# Nanobody swaps against a LytR/AlgR response regulator

The target is a LytR/AlgR family response regulator transcription factor from Ruminococcus gnavus, possibly just one domain of it.

Target sequence: MIRIGIVDDEEIMRLKIHQCIKEILKEQESVEIRSYDCAEDFLEEVQKKTRFDILFSDIQMLEMNGLELGKRLQKDVPNLYIIYITAYMEYAVESYKISAYQYILKEDMEIRLPQITRKLLNQIQHEYAQFRIVGTNGIQKKIYFRDIIYGKRKIASTCSKSSDVR

The binder is a 121-residue nanobody, numbered sequentially along its chain, with binding loops CDR1, CDR2 and CDR3.

Starting sequence: QVQLQESGGGLVQPGGSLRLSCAASGRTFSTSAASWFRQAPGKEREFVAVAGRSPSSTFYADSVQGRFTVSRDDAKNTVYLQMNSLKPEDTAVYYCAIYPVGSSNVLSDYWGQGTQVTVSA

The two are predicted to dock like this:
Amino acid sequence: MIRIGIVDDEEIMRLKIHQCIKEILKEQESVEIRSYDCAEDFLEEVQKKTRFDILFSDIQMLEMNGLELGKRLQKDVPNLYIIYITAYMEYAVESYKISAYQYILKEDMEIRLPQITRKLLNQIQHEYAQFRIVGTNGIQKKIYFRDIIYGKRKIASTCSKSSDVR
Amino acid sequence: QVQLQESGGGLVQPGGSLRLSCAASGRTFSTSAASWFRQAPGKEREFVAVAGRSPSSTFYADSVQGRFTVSRDDAKNTVYLQMNSLKPEDTAVYYCAIYPVGSSNVLSDYWGQGTQVTVSA
Repeated sequence: MIRIGIVDDEEIMRLKIHQCIKEILKEQESVEIRSYDCAEDFLEEVQKKTRFDILFSDIQMLEMNGLELGKRLQKDVPNLYIIYITAYMEYAVESYKISAYQYILKEDMEIRLPQITRKLLNQIQHEYAQFRIVGTNGIQKKIYFRDIIYGKRKIASTCSKSSDVR
Repeated sequence: QVQLQESGGGLVQPGGSLRLSCAASGRTFSTSAASWFRQAPGKEREFVAVAGRSPSSTFYADSVQGRFTVSRDDAKNTVYLQMNSLKPEDTAVYYCAIYPVGSSNVLSDYWGQGTQVTVSA
């Protein structure tokens, strides 16, 4: 199941993003969409170990803005695809520093959001289709490539390679 | 569990009107949005209208703007779609959907079974 988060302090924008996503979903696709009216509530879900694959976020929000949200998520959830959807071009330079997947102006959303979302859904589904089964004596686990792709960039990873030990 | 019951579909002549209803059980609308989609034979499902929690969060697909009106009655957990000036192109199965839009909503989208609208000369 692919989980998409939407963070925008305006309900109409959360609904517009939601509807654009719903229009491109195929009936057999297992996709869950959750929306949040502030960055802090999204972070609370991440702290509860809810896994997200895609985040659509506005930038200009009252308490924590979307760029601050992205900085926190880039460190803590490196396999999360972040797409900014905003009315403001001046944040484009700052978004390079966060390594956002895409930056979309709200005026372009109806054209660009469906295309980007379909591309990401296909890519994430492919990443989840790659797995190995490990274990013995009737205890078996799937280890998805999606879950380990970004861990390979860590500097001190010699202690974390493991196949498995159990 | 949430269940959705659509009603009000039928056969109507071009230029006519219909009012669709969607009643929800097991969930109040106060924490959710309610929307209408439609699917014509051989076509992809398309967005029609959404009623958010406030009137300022209501919007329509371009193809129905000015002809269709979505409304909600939170006391009855019901959303309505008033369809005026119907055209043959509006012929489709109409689906109601309800989904969370606030931070405390964790439910997935729910769909109704659909109600057929046929606009024929």

The site is a target helix running from Glu11 to Glu23, together with the neighbouring strand from Glu32 to Ser35 and the acidic pair Asp37 and Asp41. Every structure and every effect on binding here is computed rather than measured. Each candidate is built from the best design so far, the current lead, and compared with it.

## Asp109 to Ser

What happens when CDR3 trades this acid for a small, neutral side chain?

Result: Predicted binding is greatly reduced. Asp109 forms a salt bridge with the target's Lys22 and a hydrogen bond with its His18, while the serine candidate has no reliable pose. Serine probably lacks the charge and reach for that role.

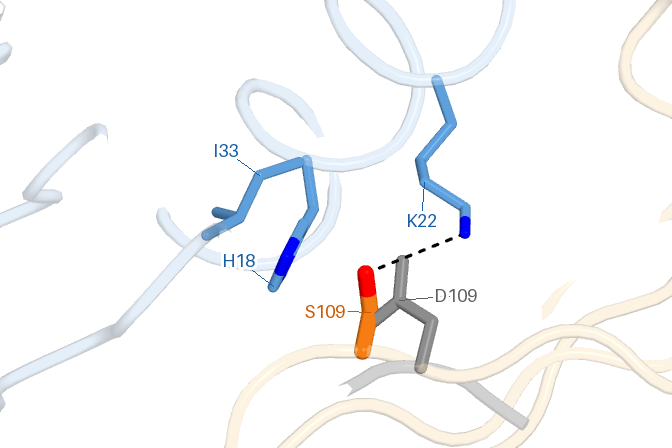
Asp109 to Ser near target His18, Lys22 and Ile33, with the old side chain gray, the new one orange and target residues blue. Here and below, any dashes link polar atoms that lie close in one sampled model; the text follows the consensus of the predictions, so the two can differ.

## Val101 to Thr, Ser103 to Arg and Val106 to Ile

How does the nanobody fare with these CDR3 swaps?

Result: The candidate is expected to be a stronger binder and becomes the current lead. Val101 only grazes target Glu11, whereas the similarly shaped Thr101 hydrogen-bonds to it. Arg103 replaces serine's hydrogen bonds to target Asp37 and Asp41 with a salt bridge to Asp41. Ile106 loses valine's packing on target Arg34. The new polar pairings plausibly help, though no swap is tested alone.

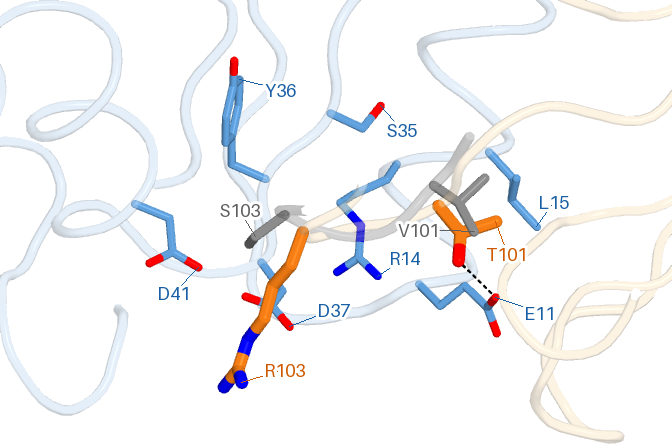
Ser103 to Arg and Val101 to Thr, with target Glu11, Asp37 and Asp41.

## Ser57 to His, Tyr99 to Gly and Asp109 to Ser

What follows from enlarging a CDR2 residue while shrinking two in CDR3?

Result: The combination is expected to hurt badly, and no dependable pose emerges. In the current lead, Ser57 hydrogen-bonds to target Glu11 and the Ile12 backbone, Tyr99 rests on target His18, and Asp109 pairs with target Lys22. Losing the aspartate could be enough, so the other swaps cannot be judged.

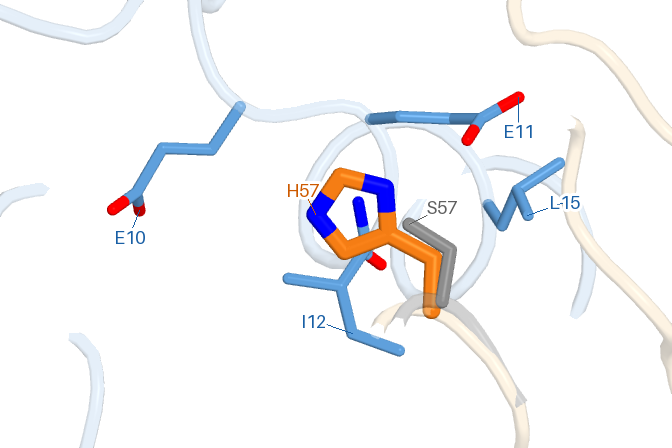
Ser57 to His overlaid on the lead's pose, near target Glu11, Ile12 and Leu15.

## Asp109 to Ser, with Thr101, Arg103 and Ile106 present

How does this single swap behave in the revised CDR3?

Result: Predicted binding again falls sharply. The model cannot place the candidate with confidence, suggesting that the revised loop still depends on the salt bridge from Asp109 to target Lys22.

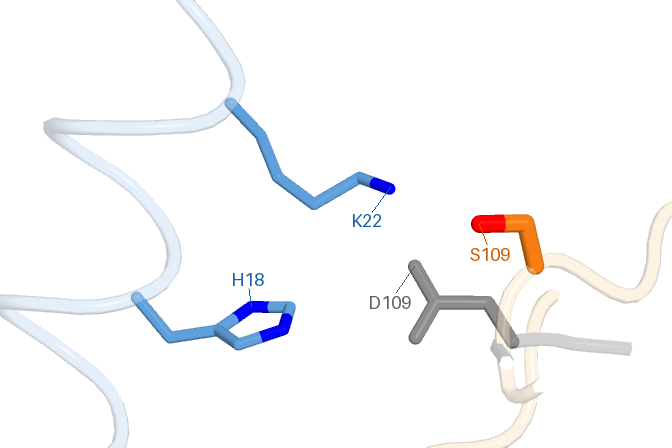
Asp109 to Ser overlaid on the lead's pose, near target His18 and Lys22.

## Gly52 to Ile and Tyr99 to Phe

What does adding a side chain in CDR2 and removing a hydroxyl in CDR3 do?

Result: A much weaker binder is expected, with no settled pose. Gly52 lies close to target Glu11 and Leu15, where isoleucine may crowd the helix or distort the loop. Phenylalanine retains the ring that Tyr99 lays on target His18, but its effect cannot be separated.

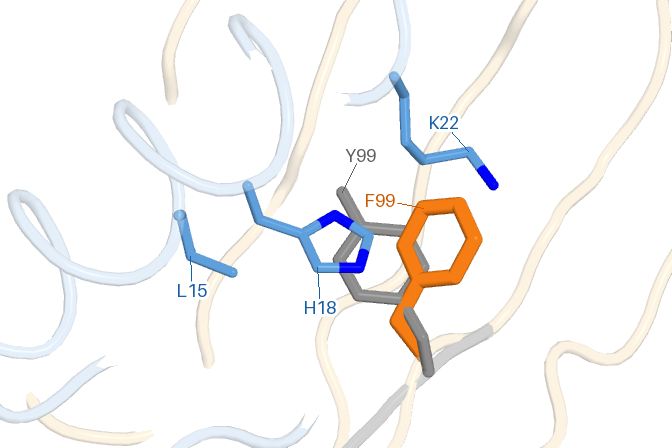
Tyr99 to Phe overlaid on the lead's pose, near target Leu15, His18 and Lys22.

## Phe59 to Tyr

What is the effect of a hydroxyl on this CDR2 ring?

Result: The swap is expected to hurt. Phe59 packs against target Ile12, Leu15, Lys16 and Gln19. Tyrosine gains a hydrogen bond to target Glu110 but loses the Leu15 and Gln19 contacts, apparently a poor trade on this largely nonpolar patch.

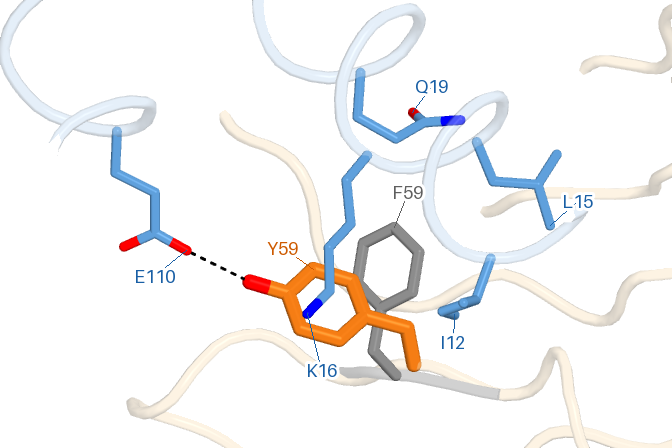
Phe59 to Tyr, with target Ile12, Leu15, Lys16, Gln19 and Glu110.

## Tyr99 to Met, Gly102 to Asp and Leu107 to Phe

How do a flexible side chain, an acid and a ring work together in CDR3?

Result: Predicted binding is essentially unchanged, so the current lead stays. Met99 extends tyrosine's packing on target His18 to Leu15 and Gln19, and Phe107 settles against target Glu32, where leucine only brushed the strand. However, Asp102 brings negative charge near target Asp37, and the binder's Ser54, Ser57 and Thr101 lose hydrogen bonds. Gains and losses may cancel.

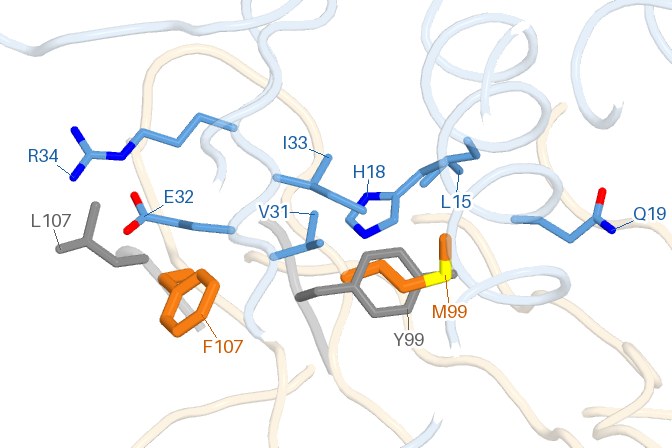
Tyr99 to Met and Leu107 to Phe, with target Leu15, His18, Gln19 and Glu32.

## Ser54 to Leu and Ala97 to Ser

What comes of making CDR2 more hydrophobic and the base of CDR3 more polar?

Result: Predicted binding is improved, and both swaps carry forward. Leu54 keeps the backbone hydrogen bond to target Glu11 and adds packing against that residue. Position 97 has no consistent target contact before or after. Leucine offers the more visible explanation, but serine may also contribute.

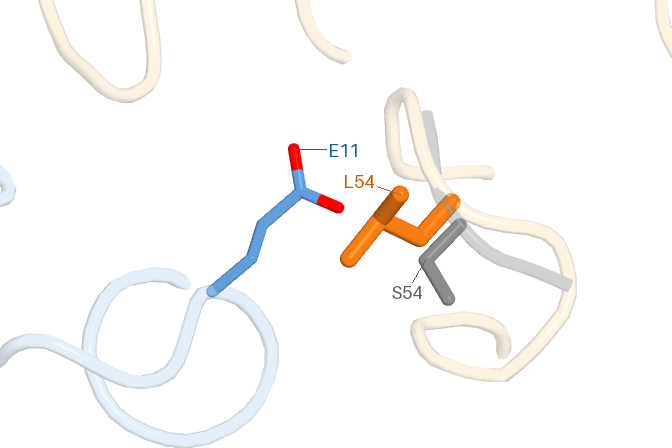
Ser54 to Leu beside target Glu11.

## Tyr99 to Ser

What happens when a small polar residue replaces this CDR3 ring?

Result: The swap is expected to help, and this candidate becomes the current lead. Tyr99 packs on target Leu15 and His18. Serine gives up Leu15, keeps His18 and adds a hydrogen bond to target Lys22. The binder's Pro100 and Asp109 now pack on His18 too, suggesting that the smaller side chain lets the loop sit closer.

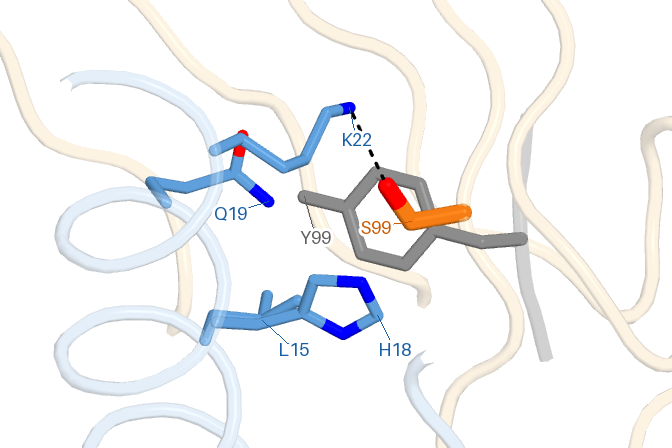
Tyr99 to Ser, with target Leu15, His18, Gln19 and Lys22.

## Ala33 to Pro

How does a rigid residue suit this CDR1 position?

Result: Predicted binding is reduced. Both alanine and proline pack on target Leu15, so the direct contact explains little. Elsewhere, binder Arg103 gains a salt bridge to target Glu44, but Pro100 leaves target His18, Ser108 leaves target Glu32, and Asp62 approaches the like-charged target Glu110. Proline may shift how the nanobody sits.

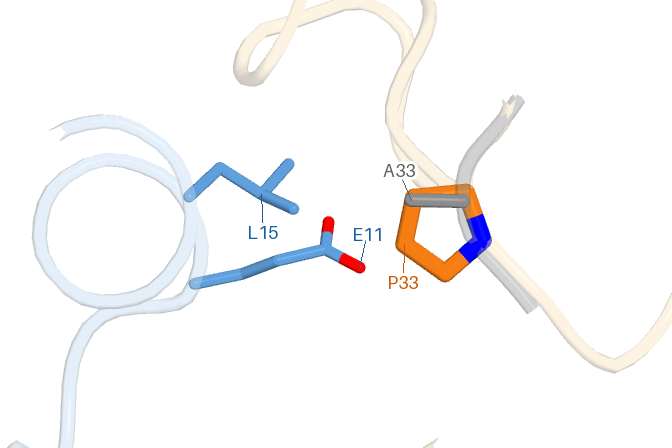
Ala33 to Pro near target Glu11 and Leu15.

## Thr101 to Ser and Arg103 to Met

What if CDR3 gives up a methyl group and a positive charge?

Result: The candidate is expected to bind far more weakly and has no trustworthy pose. In the current lead, Arg103 forms salt bridges with target Asp37 and Asp41, while Thr101 touches the target only lightly. Methionine offers those acids neither charge nor the original serine's hydroxyl, making it the likelier cause.

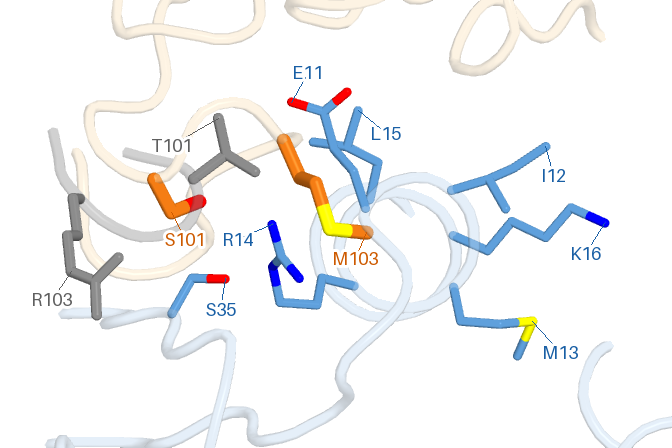
Arg103 to Met and Thr101 to Ser overlaid on the lead's pose, near target Glu11, Arg14, Leu15 and Ser35.

## Leu107 to Ile and Asp109 to Ile

How does the end of CDR3 respond to a pair of isoleucines?

Result: These swaps are expected to hurt severely. Ile109 packs on target Lys22 and Ile33 but cannot reproduce aspartate's salt bridge to Lys22 or hydrogen bond to His18. Ile107 loses leucine's slight contact with the target strand, and binder Leu54 lets go of target Glu11. As with serine at 109, the missing charge is the main suspect.

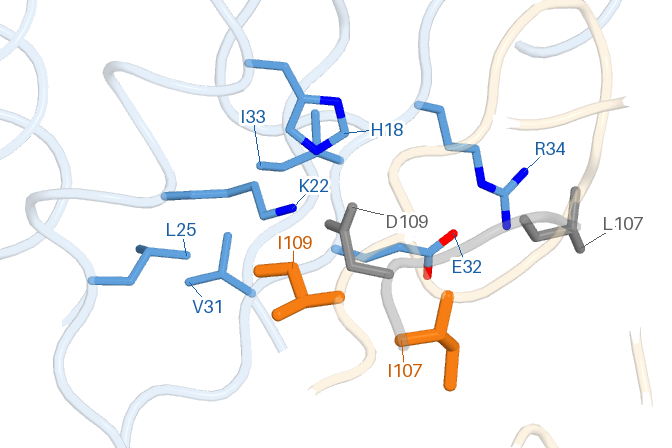
Asp109 to Ile and Leu107 to Ile, with target His18, Lys22, Glu32 and Ile33.

## Ser35 to Arg

What does a long, charged side chain do at the end of the binder's CDR1?

Result: Predicted binding drops steeply, and the pose becomes uncertain. The binder's Ser35 hydrogen-bonds to target Gln19. Arginine probably needs more room than this spot offers, and would bring positive charge near target Lys22.

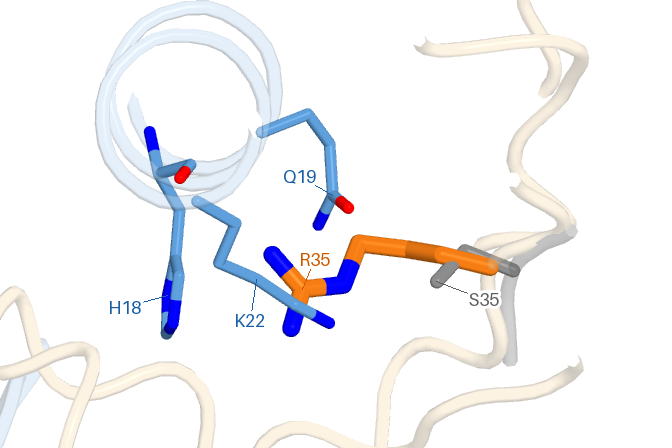
Binder Ser35 to Arg overlaid on the lead's pose, near target His18, Gln19 and Lys22.

## Phe59 to Asn and Thr101 to Val

What follows from an amide in CDR2 and the original valine in CDR3?

Result: A far weaker binder is expected, with no convincing placement. Asparagine is too small and polar to cover target Ile12, Leu15 and Lys16 as Phe59 does. The starting design docks with Val101, so the lost ring is the more probable cause.

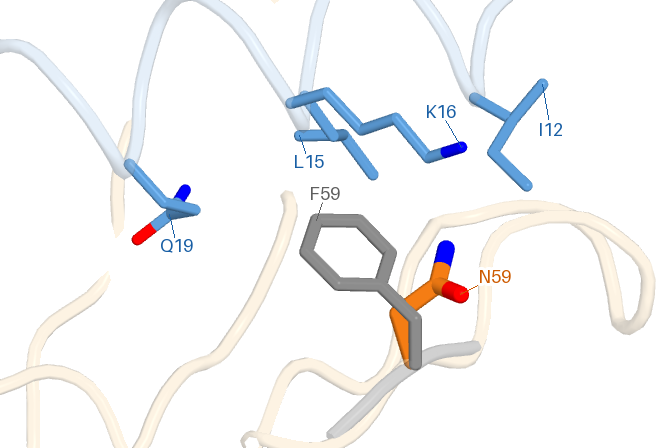
Phe59 to Asn overlaid on the lead's pose, near target Ile12, Leu15, Lys16 and Gln19.

## Arg53 to Val and Leu54 to Phe

How do these neighbouring CDR2 swaps affect the fit?

Result: Predicted binding holds about level, and the current lead is kept. Both positions retain backbone hydrogen bonds to target Glu11, and Phe54 packs on it as leucine does. Val53 removes a positive charge near target Arg14, with no net gain for the pair. Backbone bonding may explain the tolerance here.

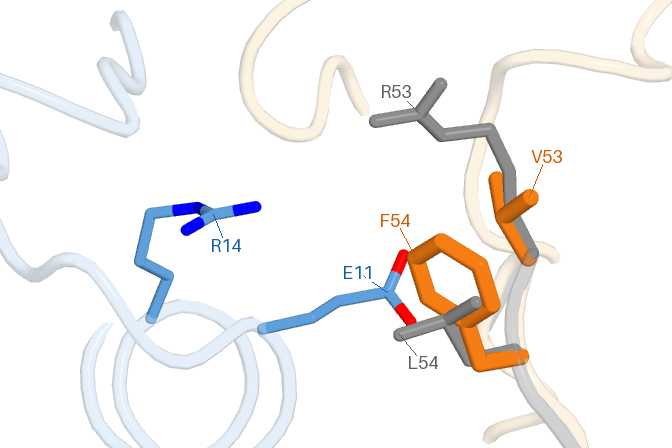
Leu54 to Phe and Arg53 to Val, with target Glu11 and Arg14.

## Ser99 to Tyr and Thr101 to Ile

What happens with larger side chains at both CDR3 positions?

Result: Predicted binding is greatly reduced. Tyr99 packs on target Leu15, His18 and Lys22 but loses serine's hydrogen bond to Lys22. Ile101 turns light contact into packing on target Glu11 and Leu15, with a backbone hydrogen bond to Arg14. Meanwhile, binder Ala33 loses target Leu15, and binder Ser35 and Phe37 lose target Gln19. The added bulk may push the helix away from them.

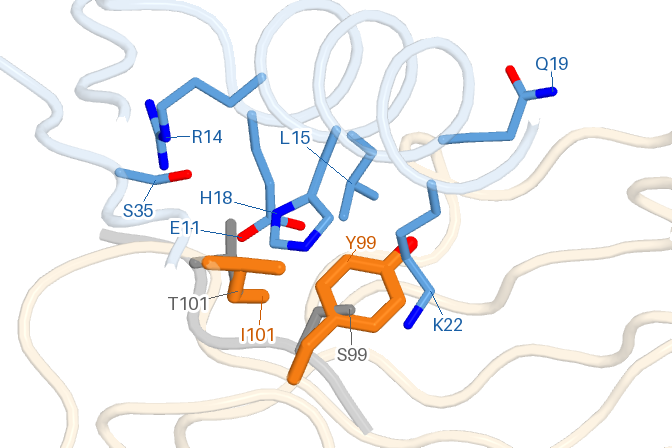
Thr101 to Ile and Ser99 to Tyr, with target Glu11, Arg14, Leu15, His18 and Lys22.

## Leu107 to Pro

How does proline fare in this part of CDR3?

Result: The swap is expected to hurt greatly, leaving no reliable pose. Leu107 only skims target Glu32, Ile33 and Arg34, so lost contacts hardly explain this. Proline may bend the backbone that positions the binder's Asp109.

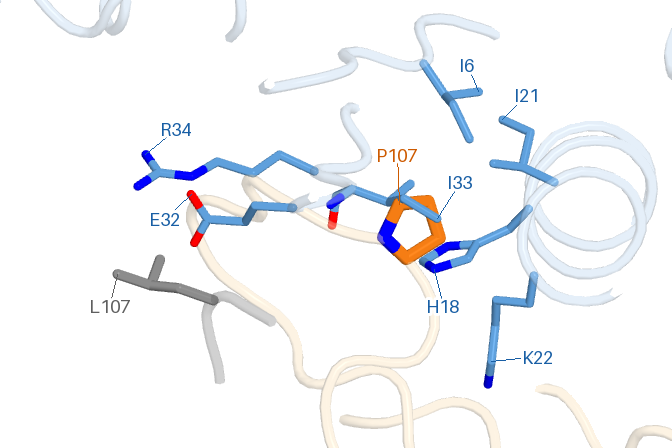
Leu107 to Pro overlaid on the lead's pose, near target Glu32, Ile33 and Arg34.

## The best design and what the target wants

The best design carries Ser54 to Leu, Ala97 to Ser, Tyr99 to Ser, Val101 to Thr, Ser103 to Arg and Val106 to Ile. It has a confidently modelled interface and is expected to be a much stronger binder than the start.

Final sequence: QVQLQESGGGLVQPGGSLRLSCAASGRTFSTSAASWFRQAPGKEREFVAVAGRLPSSTFYADSVQGRFTVSRDDAKNTVYLQMNSLKPEDTAVYYCSISPTGRSNILSDYWGQGTQVTVSA

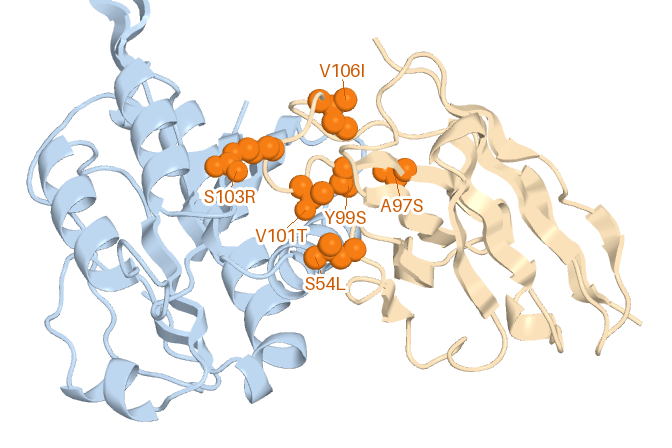
The final complex, with the target pale blue, the binder pale orange and side chains that differ from the start as orange spheres.

The predictions favor a polar network around target His18 and Lys22, built from the binder's Asp109, a small Ser99 and Ser97, which hydrogen-bonds to Lys22 in the final model. They also appear to favor Arg103 facing target Asp37 and Asp41.

Along the target helix, the preferred binder has Phe59 over Ile12 and Leu15, Ala33 against Leu15 and a compact Ser35 at Gln19. Ser57 and the backbone at 53 and 54 hold target Glu11, with room for a hydrophobic side chain at 54. Framework residues Phe37, Arg45, Phe47 and Trp111 meet the helix around target Gln19, Lys22 and Glu23, though no swap tests them.

The predictions argue against losing the acid at 109, adding polarity at 59, putting arginine at 35, or placing proline at 33 or 107. Combined swaps also caution against bulk at 52, or at 99 and 101 together, and against methionine at 103.